The target is a pectinesterase from Nitrospirota.

Target sequence: MGFEPNYIVVDGQAFSKAKLALDNHVYKNCQIDDCDLYYSGGQYELLDTHITNSRLILNHPAKGIYNALQIFKMKSPGSRIVFE

Starting minibinder sequence: NLSDYDLSPESDLEFIAIVNILVRDLKKGASMDRLILRFAQFSARQFRKGMSFRAFLRKARRAFSRAVRRVKREGDKEIAEIMEEMLENVKKML

The predicted pose of the binder on its target:
Amino acid sequence: MGFEPNYIVVDGQAFSKAKLALDNHVYKNCQIDDCDLYYSGGQYELLDTHITNSRLILNHPAKGIYNALQIFKMKSPGSRIVFE
Amino acid sequence: NLSDYDLSPESDLEFIAIVNILVRDLKKGASMDRLILRFAQFSARQFRKGMSFRAFLRKARRAFSRAVRRVKREGDKEIAEIMEEMLENVKKML
Repeated sequence: MGFEPNYIVVDGQAFSKAKLALDNHVYKNCQIDDCDLYYSGGQYELLDTHITNSRLILNHPAKGIYNALQIFKMKSPGSRIVFE
Repeated sequence: NLSDYDLSPESDLEFIAIVNILVRDLKKGASMDRLILRFAQFSARQFRKGMSFRAFLRKARRAFSRAVRRVKREGDKEIAEIMEEMLENVKKML
């Protein structure tokens, strides 16, 4: 039913040192710490969700996204961008 | 490489909006990971609509420049330094 049948909803969970997919997921009321987040350019939503100390891992063909994210390349340590 | 979307005034408004959201997130103390994830989704959306990377950078430069001037007027020194570093990264890629 509804307009968005392809979303996987993750509600009220805490993740640490886990591997999580972003594409086609809605993370609601989640705590995500020290996780690897896999992204291929699809849609996702983060609602009332806190993310810390995590890595964004970009699957091919997300090279354009990787290039755009160089805007966020800071002197201080941050997320590590990895092509798989 | 000028597509119809590269020249769209609607895309300029989207860049202003996303950068405003990034400033809001910084004021709330959001982690850099949160900002990166928000911008990754935004960039993916723009490229799916056919925006070239050079047009992406030009629009980003304008939106970040606008935000830097505003944050400086507001006296938010720490946020201004972060935003200036992002703007400098955009300029280096152009």

All structures and binding effects described here are computed, and none has been measured.

Should the binder carry S43A/A44L/F53Y/E85K, its affinity is predicted to fall below that of the starting design. The mutations lie in helices 3, 4 and 5. Neither sequence docks convincingly, so contacts cannot explain the decline. The starting design remains the reference, the best design so far and the parent of the next variant.

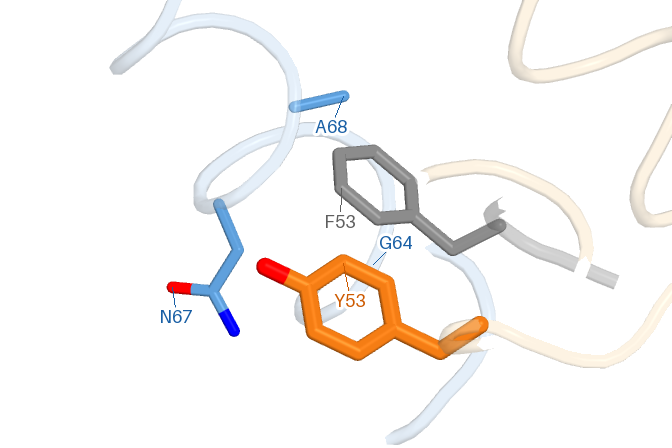
Binder mutation F53Y near target G64, N67 and A68, with the old side chain gray, the new one orange and target residues blue. Only one of the repeated predictions is pictured each time, with dashes for its possible hydrogen bonds; some don't hold up in repeat predictions, and the text doesn't count them.

With L35Q/R38S/F53I/V90I, predicted binding deteriorates relative to the reference. Helix 3 loses a hydrophobic side chain and a positive charge, while helices 4 and 5 each exchange one nonpolar residue for another. Again there is no reliable binding mode to interpret.

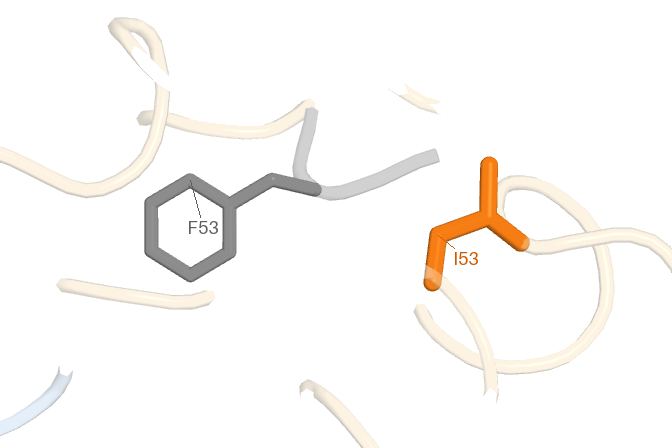
Binder mutation F53I, with the old binder superimposed on the new pose and no target residue close enough to draw.

Upon S31T/D33M/R34Q/A44R, the modelled complex forms far more readily, and a defined interface appears. Binder T31, in the loop before helix 3, hydrogen-bonds to the backbone of target I51. Within that helix, M33 packs against target L37, I51, R55, L56 and S79. Binder Q34 lies against target H50 and I51, hydrogen-bonding to H50 and the T49 and I51 backbones. Farther along, binder R44 bonds to the backbone of target G41 and touches G41 and I65.

Methionine plausibly suits its largely nonpolar surroundings better than aspartate, although this variant cannot apportion the gain. All four mutations are carried forward in the new reference.

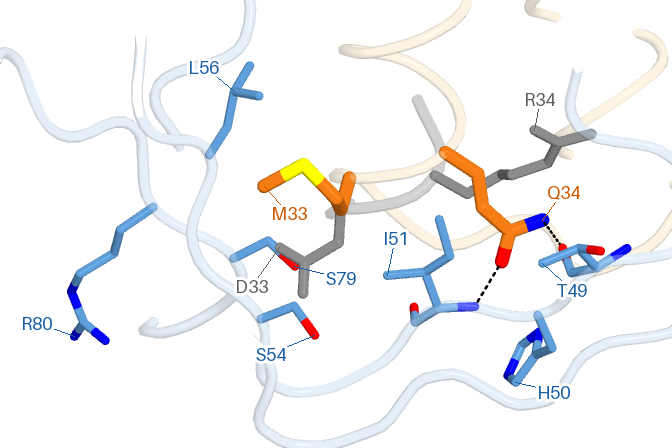
Binder mutations D33M/R34Q with target T49, H50, I51, L56 and S79.

If the binder reverts through M33D, its expected affinity drops sharply. The packing around target L37, I51 and L56 gives way to an uncertain placement of the whole binder. A short, charged side chain probably cannot fill this site or pay the cost of shedding its water. M33 is retained.

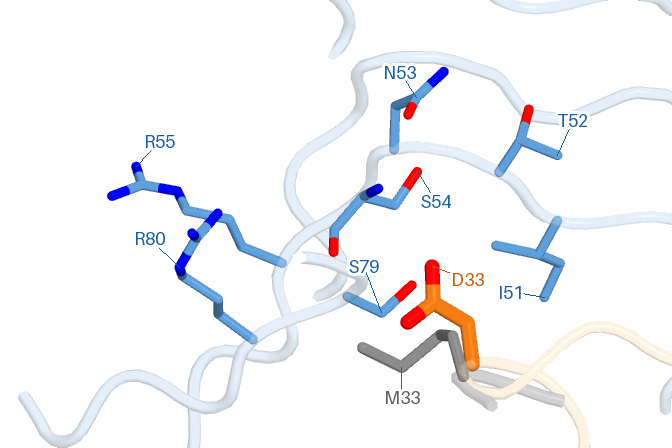
Binder mutation M33D, overlaid on the earlier pose, near target I51, S54 and R55.

For L22K, computed binding is much poorer than in the reference. Binder L22, in helix 2, rests against target F72, whereas the lysine variant has no dependable pose. The likely cause is a charge introduced where leucine provides a hydrophobic partner for the aromatic ring.

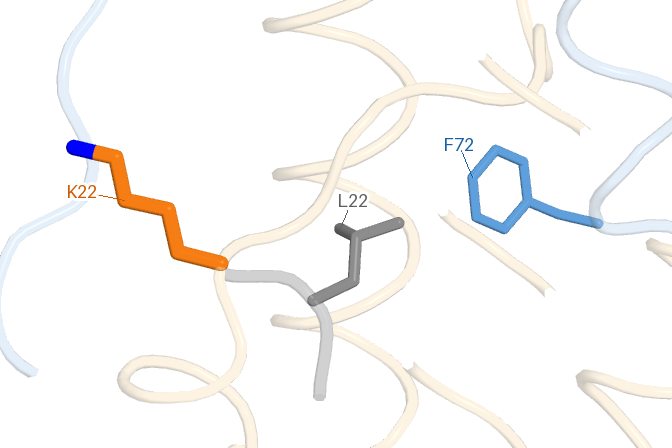
Binder mutation L22K, overlaid on the earlier pose, beside target F72.

After T31N/M33V/Q41V/R44L, the complex is predicted to form far less readily. In the reference, binder T31, Q41 and R44 hydrogen-bond to the backbones of target I51, Y44 and G41, respectively. Valine and leucine cannot make side-chain hydrogen bonds, and valine at 33 has less reach than methionine. Any of these changes could account for the loss of a defined binding mode.

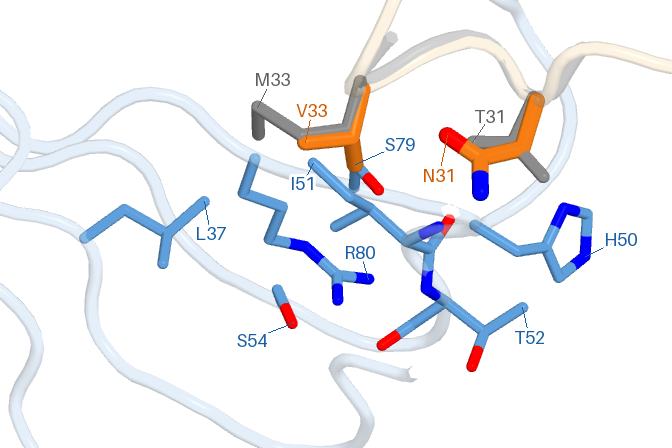
Binder mutations M33V/T31N, overlaid on the earlier pose, near target L37, H50 and I51.

Should the binder carry T31S/M33D/I36M/Q41N, its modelled affinity falls steeply. Binder I36, in helix 3, normally packs against target L69, F72 and I81, and Q41 lies on target Y44. The variant cannot be placed with confidence, but M33D does this alone, so little is learned about the accompanying mutations.

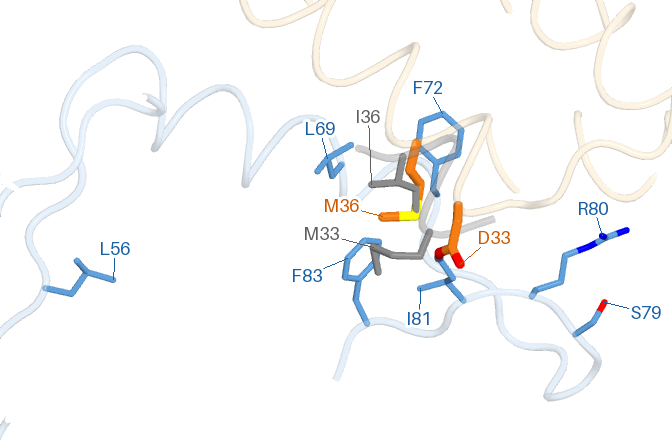
Binder mutations I36M/M33D with target L56, L69, F72 and I81.

With N20D, predicted binding improves over the reference. This helix 2 position makes no persistent contact with the target as either asparagine or aspartate, so direct contacts do not explain the gain. The added negative charge might act through the binder's own fold or through longer-range electrostatics. D20 is kept, and this variant becomes the reference.

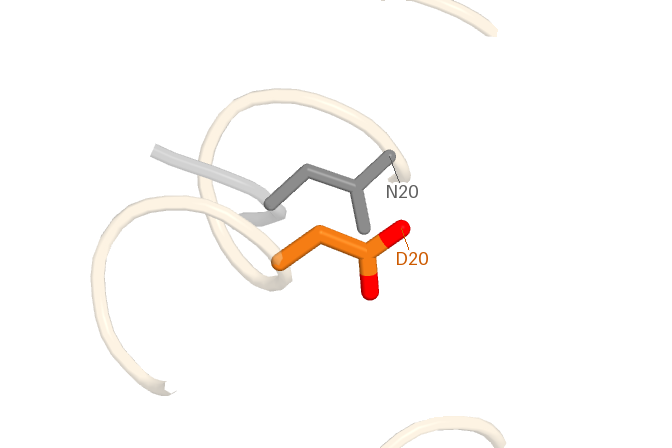
Binder mutation N20D, with no target residue close enough to draw.

Upon M33D in this new background, the computed complex forms far less readily. The methionine's contacts with target L37, I51, R55 and L56 again give way to an unresolved pose. D20 evidently does not compensate, and M33 stays.

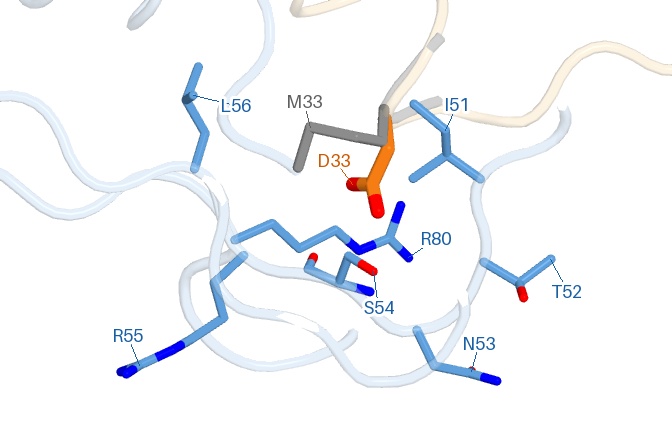
Binder mutation M33D, overlaid on the earlier pose, near target I51, R55 and L56.

If the binder carries R44H, its affinity is expected to fall. In the reference, R44 hydrogen-bonds to the backbone of target G41 and packs against G42, Q43 and I65. Histidine touches G41 and I65 but lacks the hydrogen bond. Nearby, binder Q41 loses its bonds to target Y39 and the G42 backbone, and binder F47 leaves target G64.

New packing of binder M32 and L35 on target F72, and of binder L37 on target L22, does not make up the difference. Arginine's reach and hydrogen-bond donors appear to secure this end of helix 3, and R44 is retained.

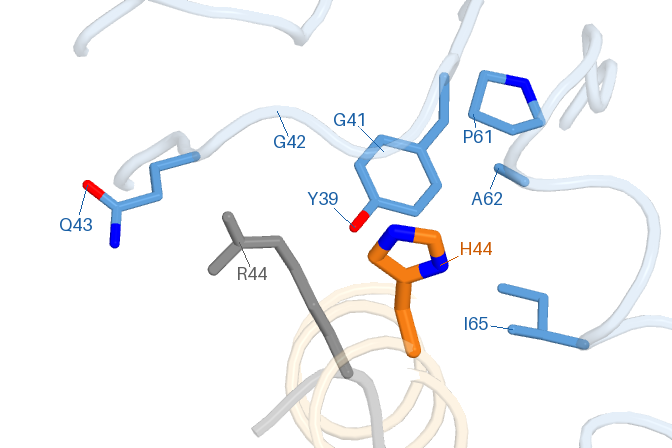
Binder mutation R44H with target Y39, G41, G42, Q43 and I65.

For L35E, modelled binding deteriorates greatly, and no credible pose remains. Binder L35, in helix 3, only grazes target F72, so the lost contact hardly explains so large an effect. A carboxylate may be unwelcome beside that ring, or it may disturb the binder's own packing.

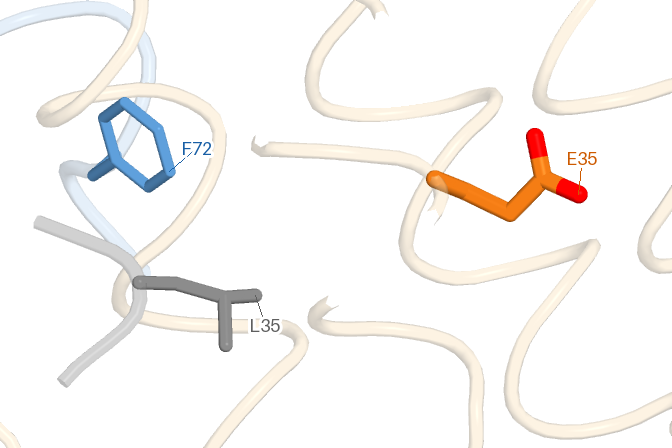
Binder mutation L35E, overlaid on the earlier pose, beside target F72.

After M32S/L37S/R44W/F64N, the predicted complex forms much less readily. In the reference, binder M32 touches target M74, binder L37 packs against target Y44, L46 and L56, and binder F64 in helix 4 meets target I71. Small polar replacements strip away this hydrophobic surface while tryptophan displaces the arginine. Docking becomes uncertain, and the individual effects cannot be separated.

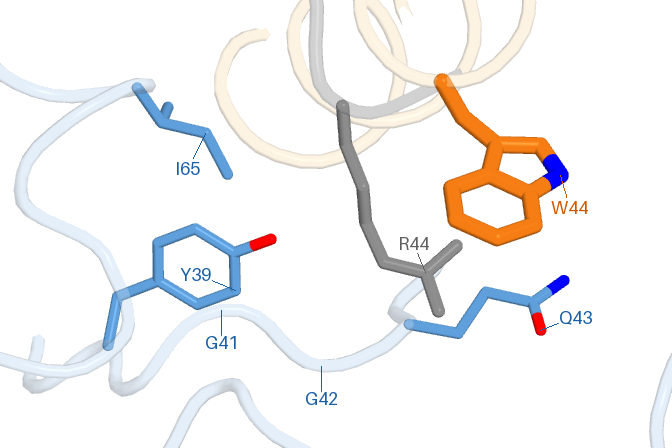
Binder mutation R44W, overlaid on the earlier pose, near target G41, G42, Q43 and I65.

Should the binder carry A40I, its computed affinity falls sharply. Binder A40 packs against target L69 from helix 3, and the isoleucine variant finds no well-defined pose. Both residues are nonpolar, which points to shape: a bulky, branched side chain probably does not fit where a methyl group does.

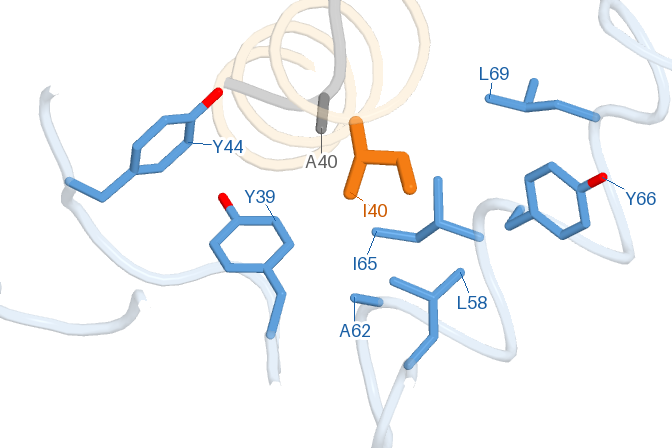
Binder mutation A40I with target Y39, Y44, I65 and L69.

With I36R/F53A/N89S/M93F, predicted binding is far worse than in the reference, and the binding mode is unresolved. Arginine brings a charge to the nonpolar patch of target L69, F72 and I81, while alanine removes the ring that covers target N67 and A68. In helix 5, binder N89 had bonded to the backbones of target I71 and K73, and M93 had packed against Q70 and I71. No single mutation can be blamed from this variant.

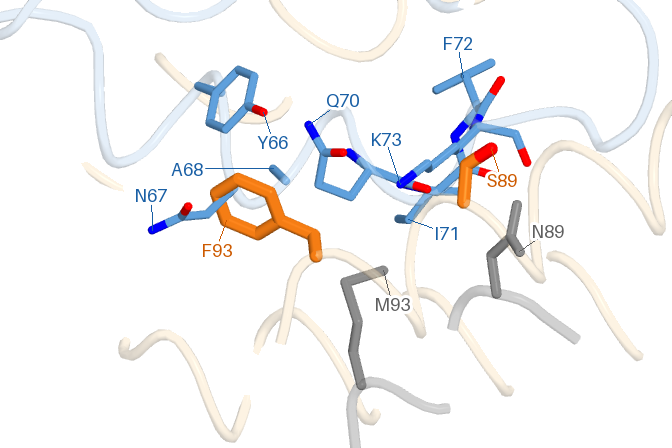
Binder mutations M93F/N89S, overlaid on the earlier pose, near target Q70, I71, F72 and K73.

Upon M93F alone, the modelled complex forms far less readily, although the binder still docks. Phenylalanine keeps the contact with target Q70 but loses I71. Binder R44 also leaves target I65 and binder E85 stops packing on target K75, while binder M32 and L35 gain contact with target F72. A rigid ring seems less able than flexible methionine to follow the target helix, so M93 stays.

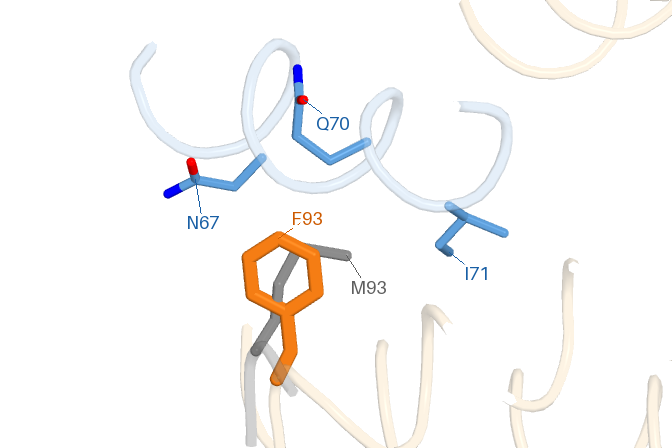
Binder mutation M93F with target N67, Q70 and I71.

If the binder carries M33D/Q34N/R44G/E85K, its expected affinity drops steeply. Asparagine shortens the side chain that reaches target H50 and I51, and glycine removes the arginine side chain entirely. E85K reverses the charge of a helix 5 residue that lies against target M74 and K75. No trustworthy pose results, but M33D alone suffices for that, which obscures the other effects.

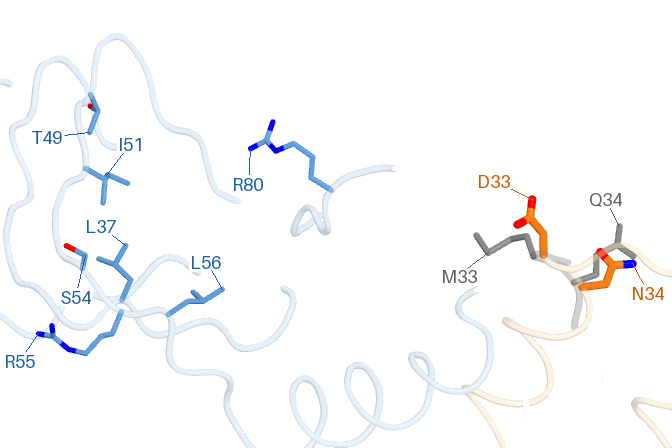
Binder mutations M33D/Q34N with target L37, T49, I51, R55 and L56.

For L22K/S43R/R44Q/E85A, computed binding deteriorates greatly and the interface is no longer defined. Binder S43 only brushes target I65 and A68, where arginine may be too large, and the charged side chains that meet target G41 and K75 are both replaced. Because L22K is highly damaging on its own, these additional costs remain uncertain.

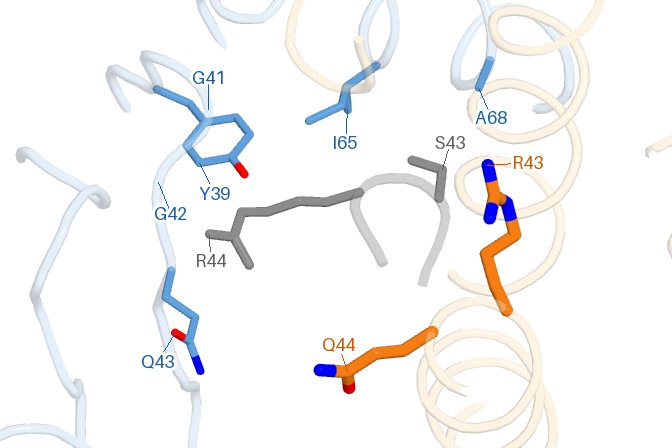
Binder mutations R44Q/S43R, overlaid on the earlier pose, near target G41, Q43, I65 and A68.

After the reversion R44A, the complex is predicted to form far less readily. Alanine touches target G41 and I65 but lacks the hydrogen bond to the G41 backbone. As with histidine, binder Q41 loses its bonds to target Y39 and G42, and binder E85 now loses its packing on target K75. Added contacts from binder M32, L35 and L37 do not compensate. Both single replacements thus suggest that arginine supports a local hydrogen-bond network.

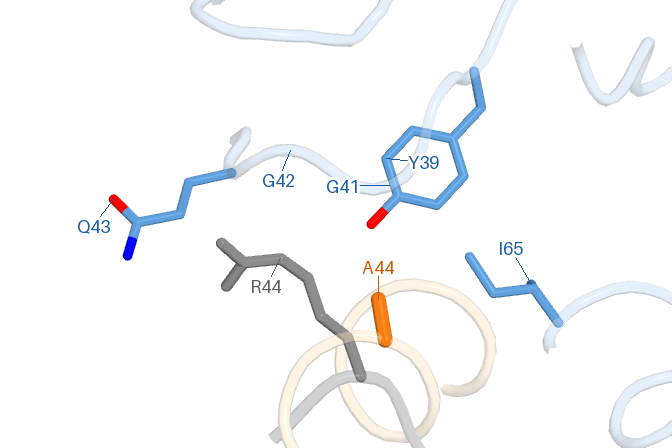
Binder mutation R44A with target Y39, G41, G42, Q43 and I65.

The best design overall carries N20D/S31T/D33M/R34Q/A44R. It has a confidently modelled interface and is predicted to bind far better than the starting design.

Final sequence: NLSDYDLSPESDLEFIAIVDILVRDLKKGATMMQLILRFAQFSRRQFRKGMSFRAFLRKARRAFSRAVRRVKREGDKEIAEIMEEMLENVKKML

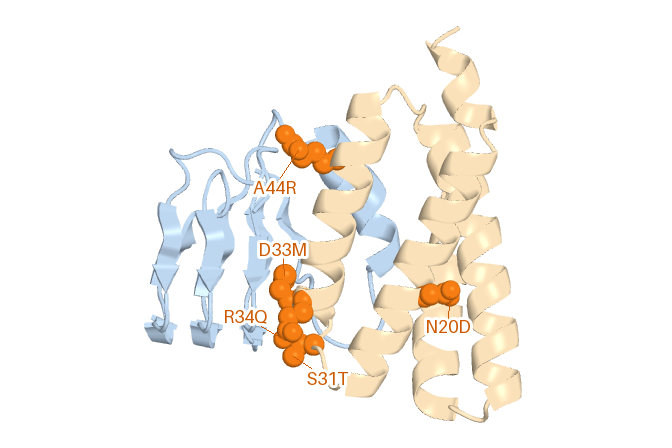
The final complex, with the target pale blue, the binder pale orange and side chains that differ from the start shown as orange spheres.

The predictions favor a binder that covers the target's hydrophobic surface and hydrogen-bonds to the exposed backbone around it. Single mutations support methionine at binder position 33, against target L37, I51 and L56, and arginine at 44, reaching target G41. They also support leucines at 22 and 35 near target F72, a small alanine at 40 against target L69, and flexible methionine at 93 against target Q70 and I71. Aspartate is preferred to asparagine at 20, away from the interface.

The modelled interface also uses nonpolar binder residues I36, L37, F39, F47, F53, F64 and M86, and polar T31, Q34, Q41, E85 and N89 for backbone hydrogen bonds, although none of these is tested alone. The predictions disfavor the charges tried at 22, 33 and 35, branched bulk at 40, a ring at 93 and shorter side chains at 44.